# Design review: a nanobody against a bacterial ferritin family protein

The target is a bacterial ferritin family protein, possibly a single domain of it.

Target sequence: MKNDLTAVEVIGMGIRSEQDAAAFYGKVSKKVKNPLVRAKFEQLAREEVGHKAMLVAMYQKITGEKNPPQIPGEPDTAEKGGVLIDVEDMEELLNFAIFREQESSRFYSEAASFSKDPSGKRTLEYLAGIERAHEAMLAEEKAAFLRDRDWYLNNDDIQLVGP

The site spans helices and neighboring loops, mixing hydrophobic and charged side chains.

Starting nanobody (VHH): QVQLVESGGGLVQAGDSLRLSCAASGLTFSDYAMGWFRQAPGREREFVASIYSNGIRTYGTDSVKGRFAISRDNAKNTMYLQMNSLKPEDTAVYYCAASSFYFVRLLPDYWGQGTQVTVSS

The two are predicted to dock like this:
Amino acid sequence: MKNDLTAVEVIGMGIRSEQDAAAFYGKVSKKVKNPLVRAKFEQLAREEVGHKAMLVAMYQKITGEKNPPQIPGEPDTAEKGGVLIDVEDMEELLNFAIFREQESSRFYSEAASFSKDPSGKRTLEYLAGIERAHEAMLAEEKAAFLRDRDWYLNNDDIQLVGP
Amino acid sequence: QVQLVESGGGLVQAGDSLRLSCAASGLTFSDYAMGWFRQAPGREREFVASIYSNGIRTYGTDSVKGRFAISRDNAKNTMYLQMNSLKPEDTAVYYCAASSFYFVRLLPDYWGQGTQVTVSS
Repeated sequence: MKNDLTAVEVIGMGIRSEQDAAAFYGKVSKKVKNPLVRAKFEQLAREEVGHKAMLVAMYQKITGEKNPPQIPGEPDTAEKGGVLIDVEDMEELLNFAIFREQESSRFYSEAASFSKDPSGKRTLEYLAGIERAHEAMLAEEKAAFLRDRDWYLNNDDIQLVGP
Repeated sequence: QVQLVESGGGLVQAGDSLRLSCAASGLTFSDYAMGWFRQAPGREREFVASIYSNGIRTYGTDSVKGRFAISRDNAKNTMYLQMNSLKPEDTAVYYCAASSFYFVRLLPDYWGQGTQVTVSS
């Protein structure tokens, strides 16, 4: 992260990153028939939408404007679900998810270290912590996938989810 | 010192193909996300495609994804953009970019100087 980014630029980057993450997890959830696994990715998608909302609120407080500016070069598809990812293999998707969460946690931690606003700093530290928790959970998901790939992807036996 | 050098641009006819190359030096290439951007006269720079260190590829639009293919050769420290079925609206200066974050399309750390692609009808 460059040291000369403004608070507005950092928040805008975070908003876009969370929107991309929500779209990514939504797409991953649709590749899984196992309802236990699908629900986990749907919840991750909802949590990333919540993170985006927190960052939008920070943006509005700082600037007084309703919507953050578009990042230069950003395609219109970003508002409809992010960039077009060219990977279908579940292990590679899980590796990317873990990588994304590591980088997002690093991003928010570094942004917090440069923040001069105590409230903004606390929010960024909170987001860094949540992204670290997501990384740990996804590492467990990868381990589960590797133990039984077919069960992870394809099991739809609802007897496993209830009494 | 990090340098990104694009090559392979030129003047072609609509429907032709071109392959752009980006040679990188001064960085550990396999650790970087790499990307292509383009800028047409009088327009803002726009994202074309990226390829992450783990090989995942992303594209800016369905039109680009169906016609362009991004790739990398870590042994040669080189990224490529294969551009097929070129259209006059693809006319632009094409820039190589590199980022140590997955944010290559959002905030590249390094930029090349660009290579001109001109597609005549």

Numbering runs sequentially along each chain and follows no antibody scheme. All structures and effects on binding described here are computed, not measured.

## Round 1: Position 33

The binder's CDR1 takes the mutation alanine 33 to histidine. The starting design has no reliable placement on the target, so alanine's contacts are unknown.

This is expected to help, and it becomes the baseline. The nanobody now adopts a defined pose, with His33 against target Phe99. The ring probably offers a packing surface that a methyl group cannot.

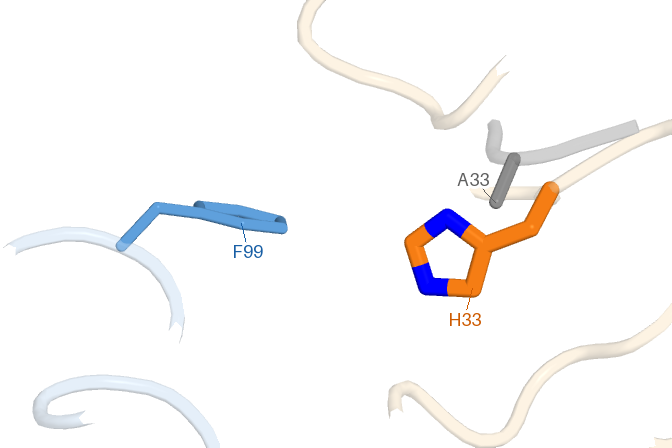
Alanine 33 to histidine beside target Phe99, with the old side chain gray, the new one orange and target residues blue. Each close-up shows one of several predicted models, with close polar atoms joined by dashes; the description keeps to bonds found in a majority of the models.

## Round 2: Position 103

In CDR3, phenylalanine 103 to leucine replaces a ring resting on target Ser17.

Little change is expected, and the baseline stands. Leucine touches target Ser17, Glu103, Ser104 and Phe107, and binder His33 gains a hydrogen bond to target Glu103. Binder Phe47 and Tyr102 lose packing, however, which may cancel the gains.

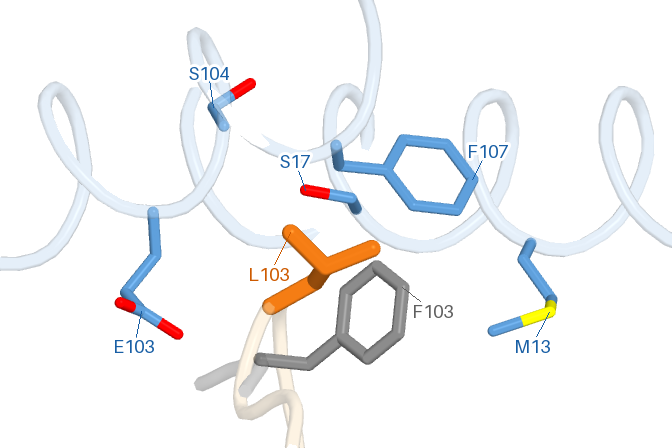
Phenylalanine 103 to leucine, with target Met13, Ser17, Glu103, Ser104 and Phe107.

## Round 3: Positions 52 and 109

This round pairs tyrosine 52 to threonine in CDR2 with aspartate 109 to threonine in CDR3. The tyrosine grazes target Phe96, while the aspartate forms a salt bridge with target Lys2.

The pair is expected to hurt and is dropped. No dependable pose remains. Losing the ring, the charge or both could be responsible.

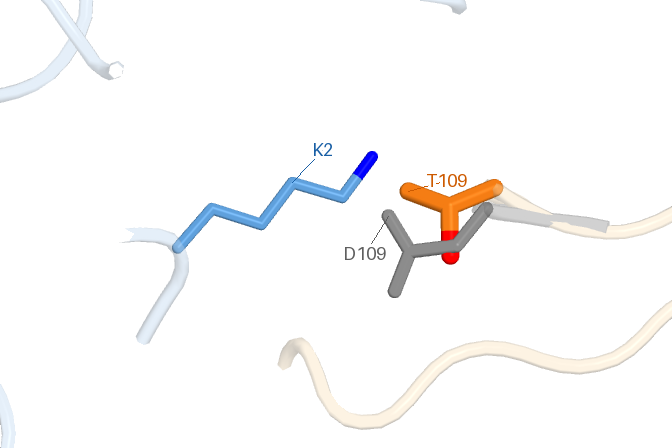
Aspartate 109 to threonine, overlaid on the earlier pose near target Lys2.

## Round 4: Position 57

Arginine 57 to glutamine alters a CDR2 residue that holds target Asp86 through a backbone hydrogen bond and a salt bridge.

The mutation is expected to hurt, so arginine stays. The nanobody's placement becomes uncertain, plausibly because neutral glutamine cannot maintain the charge pairing with this loop.

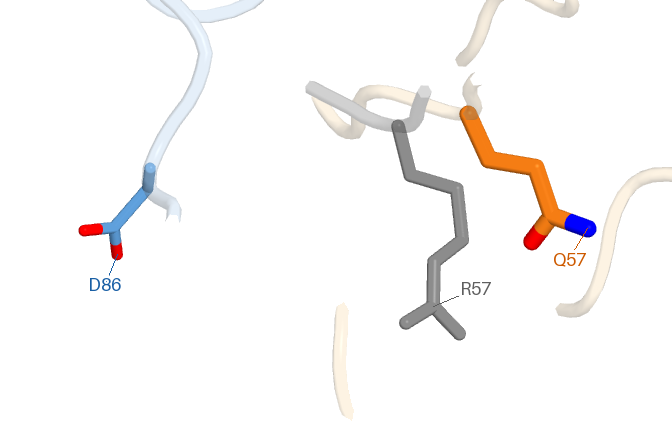
Arginine 57 to glutamine beside target Asp86.

## Round 5: Positions 101 and 107

CDR3 receives phenylalanine 101 to leucine and leucine 107 to asparagine. The phenylalanine lies against target Met1, Leu5 and Met13; the original leucine brushes target Glu74.

Together they are expected to help, and both enter the baseline. The pose shifts: binder Leu101 skims target Arg106, and binder Asn107 meets target Met13. Binder Lys65 and Leu106 gain contact with target Leu84 and Arg16, respectively, while binder Phe47 and Val104 leave target Glu79 and Asp20. The repositioning may explain the benefit, but neither mutation can be credited alone.

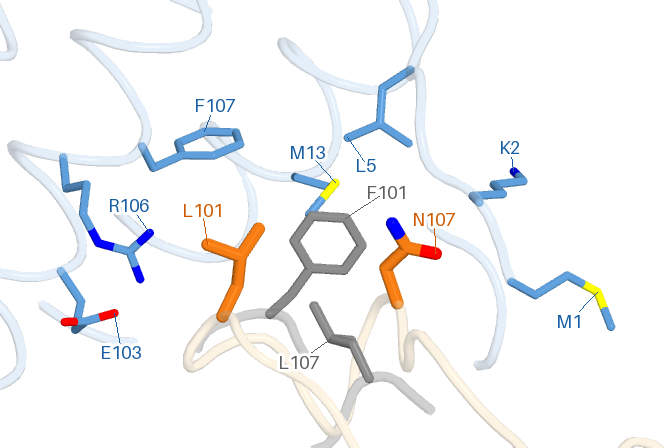
Phenylalanine 101 to leucine and leucine 107 to asparagine, with target residues including Met1, Leu5, Met13 and Arg106.

## Round 6: Positions 57 and 105

Arginine 57 to lysine in CDR2 accompanies arginine 105 to tryptophan in CDR3. The first arginine pairs with target Asp86. The second forms salt bridges with target Asp20 and Glu74, touches Val83 and sits near the target's like-charged Arg16.

This combination is expected to hurt and is set aside. Lysine keeps the backbone bond and packing with Asp86, and tryptophan still touches Val83. Both positions lose their salt bridges, a likely cost that cannot be divided between them.

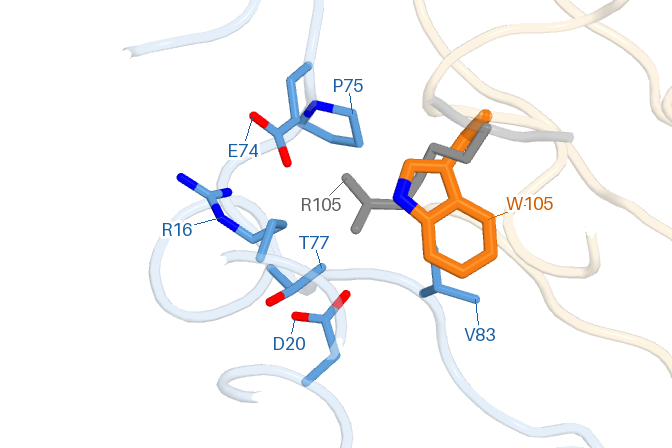
Arginine 105 to tryptophan, with target residues including Arg16, Asp20, Glu74 and Val83.

## Round 7: Position 105

Arginine 105 to glutamate reverses the binder charge that pairs with target Asp20 and Glu74 near Arg16.

It is expected to hurt badly, leaving the baseline unchanged. No trustworthy pose emerges. Glutamate forfeits arginine's salt bridges, and its reach may put a carboxylate too near the target's acids.

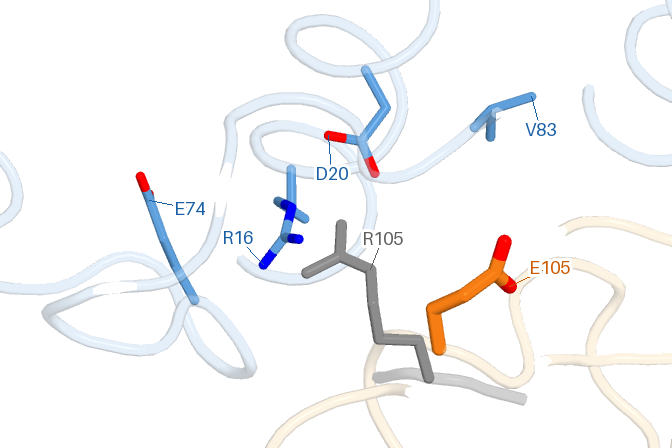
Arginine 105 to glutamate, with target Arg16, Asp20, Glu74 and Val83.

## Round 8: Position 110

Tyrosine 110 to methionine changes a CDR3 residue with no consistent target contact.

The swap is expected to hurt, and tyrosine is retained. Methionine also makes no lasting contact, and binder Arg105 no longer sits close to target Arg16. These contacts do not explain the result.

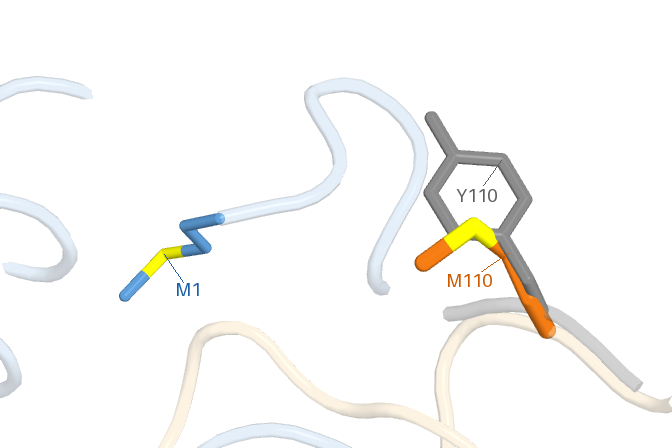
Tyrosine 110 to methionine, with target Met1.

## Round 9: Position 106

Leucine 106 to serine places a small polar group where CDR3 leans on target Arg16.

This is expected to hurt considerably and is not kept. Serine only grazes target Ile71, and binder Lys65 loses contact with target Leu84. Serine is probably too small to cover the arginine's side chain.

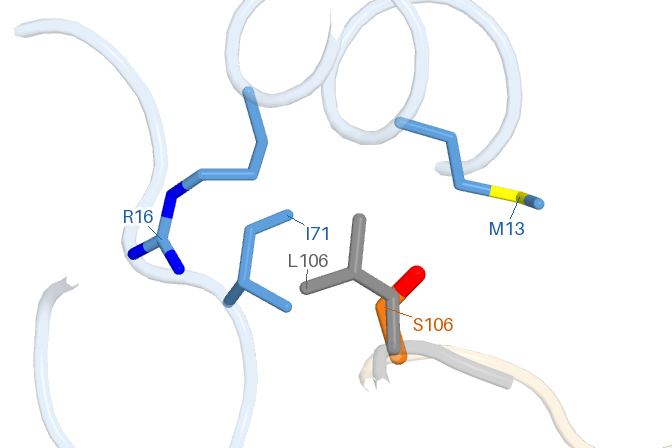
Leucine 106 to serine, with target Met13, Arg16 and Ile71.

## Round 10: Position 54

In CDR2, asparagine 54 to isoleucine replaces a residue in glancing contact with target Phe99.

The mutation is expected to help and joins the baseline. Isoleucine settles against Phe99, where a branched hydrocarbon likely suits the aromatic surface better than a polar amide.

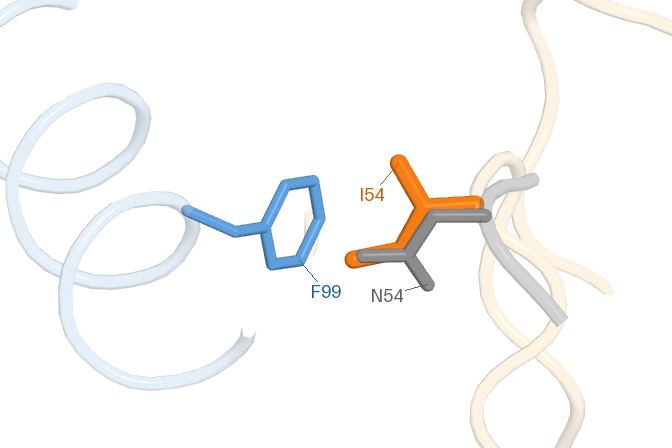
Asparagine 54 to isoleucine beside target Phe99.

## Round 11: Positions 58 and 106

Threonine 58 to phenylalanine in CDR2 comes with leucine 106 to phenylalanine in CDR3. The threonine contacts target Val83 and Ile85; the leucine, target Arg16 and Ile71.

The pair is expected to hurt greatly, and neither carries forward. In a shifted pose, binder Phe58 retains only Ile85, while binder Phe106 packs against target Glu74 and hydrogen-bonds to it through the backbone. Binder Ile56 loses target Val87, and binder Tyr102 loses target Phe99 and Arg100. Added bulk may displace the nanobody, though either ring could be the cause.

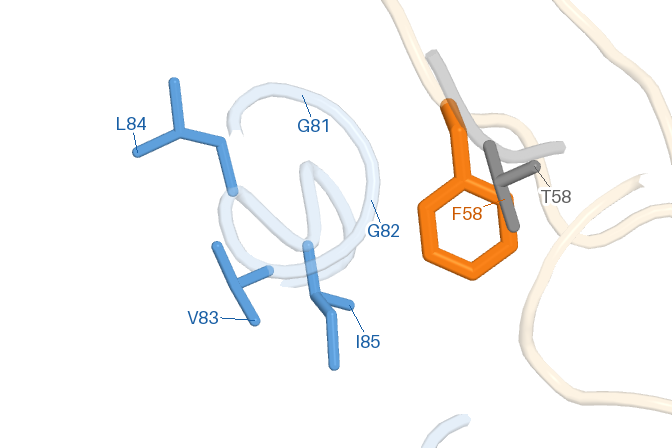
Threonine 58 to phenylalanine beside the target stretch from Gly81 to Ile85.

## Round 12: Positions 53 and 100

The mutations are serine 53 to glycine in CDR2 and serine 100 to threonine in CDR3. These serines lightly touch target Phe99 and Glu103, respectively.

Together they are expected to hurt severely, so both serines remain. The variant has no reliable pose. Such faint contacts explain little; glycine's flexibility or threonine's branching might disturb loop shape.

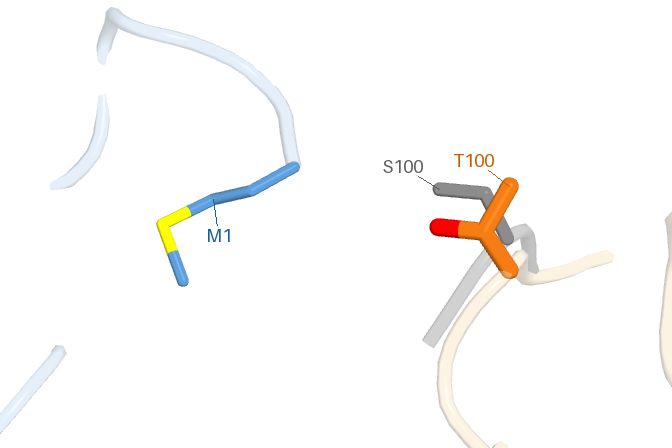
Serine 100 to threonine, overlaid on the earlier pose with target Met1.

## Round 13: Position 106

Leucine 106 to tyrosine changes the binder side chain lying against target Arg16 and Ile71.

The effect is expected to be about neutral, and the baseline keeps leucine. Tyrosine preserves both contacts and adds a hydrogen bond to target Asp20. A ring evidently fits the model here, but burying its hydroxyl may offset the new bond.

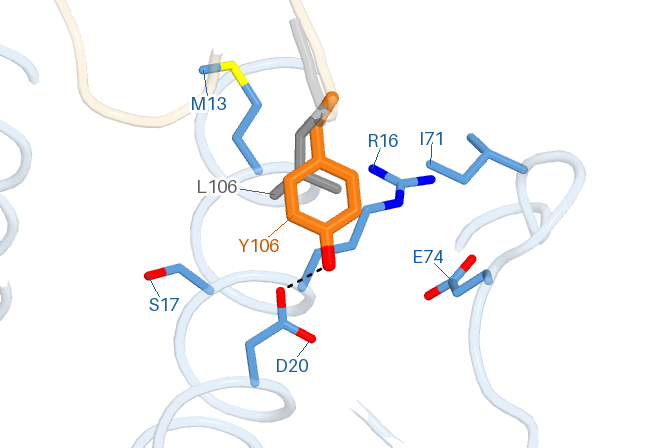
Leucine 106 to tyrosine, with target residues including Arg16, Asp20 and Ile71.

## Round 14: Position 105

Arginine 105 to aspartate replaces a binder residue that currently forms a salt bridge with target Asp20 and touches Val83.

This reversal is expected to help and is adopted. Aspartate pairs with target Arg16 and retains Val83, while binder His33 gains a hydrogen bond to target Glu103. Charge alone cannot be the explanation, given glutamate's result. The shorter side chain may position its carboxylate better, although the baseline has also acquired Ile54 since that round.

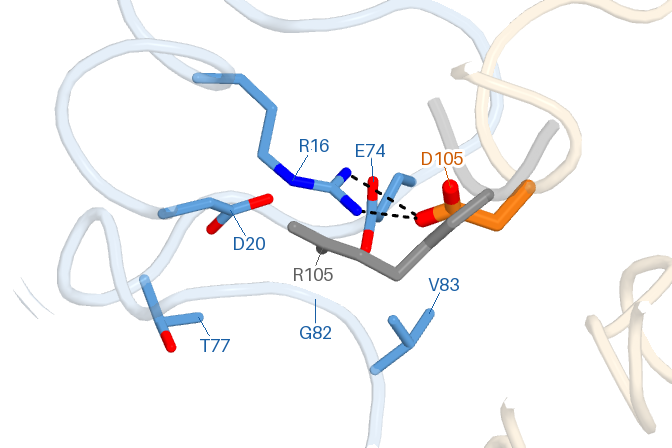
Arginine 105 to aspartate, with target residues including Arg16, Asp20, Glu74 and Val83.

## Round 15: Position 56

Isoleucine 56 to valine shortens a CDR2 side chain nestled against target Val87 and Phe96.

No appreciable change is expected, and isoleucine stays. Valine keeps both contacts, although binder Thr58 loses target Val83. Isoleucine's extra carbon appears to matter little.

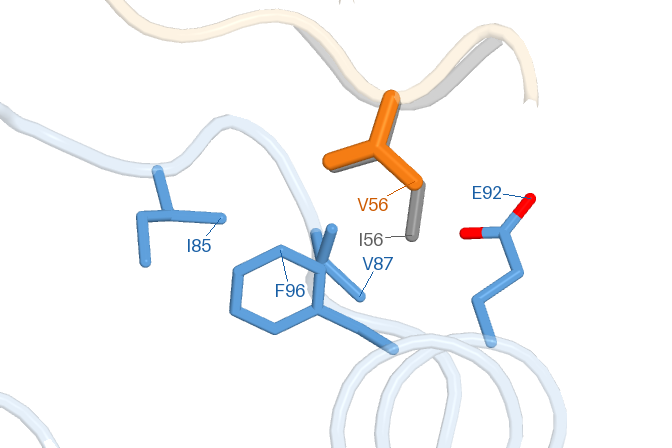
Isoleucine 56 to valine, with target Ile85, Val87, Glu92 and Phe96.

## The resulting design and what the target wants

The best design comes from round 14 and carries His33, Ile54, Leu101, Asp105 and Asn107. It has a confidently modelled interface and is predicted to bind far better than the start.

Final sequence: QVQLVESGGGLVQAGDSLRLSCAASGLTFSDYHMGWFRQAPGREREFVASIYSIGIRTYGTDSVKGRFAISRDNAKNTMYLQMNSLKPEDTAVYYCAASSLYFVDLNPDYWGQGTQVTVSS

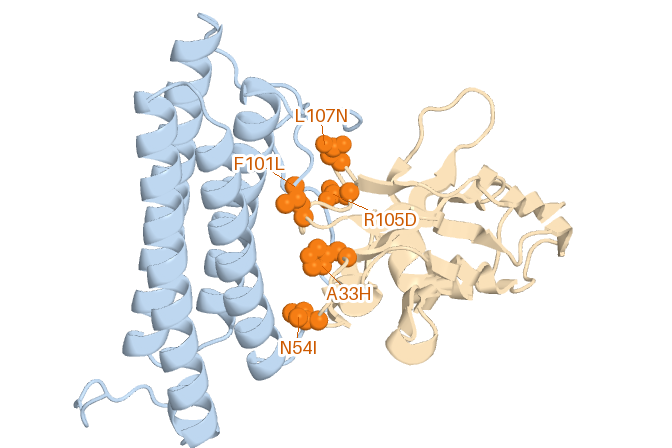
The final complex, with the target pale blue, the binder pale orange and side chains that differ from the start as orange spheres.

The predictions favor rings and hydrocarbon around target Phe96 and Phe99, supplied by binder His33, Tyr52, Ile54, Tyr102 and either isoleucine or valine at 56. Along the target loop, binder Arg57 and Tyr59 make backbone hydrogen bonds to Asp86 and Leu84, with arginine's salt bridge apparently important.

At target Arg16, they favor a short acid at binder position 105 and a substantial side chain, leucine or tyrosine, at 106. Binder Leu101 and Asn107 are supported only as a pair.

In the binder, the predictions argue against glutamine at 57, glutamate at 105, serine at 106 and methionine at 110. They also disfavor the double mutations tried at 52/109, 57/105, 58/106 and 53/100, without showing which member of each is responsible.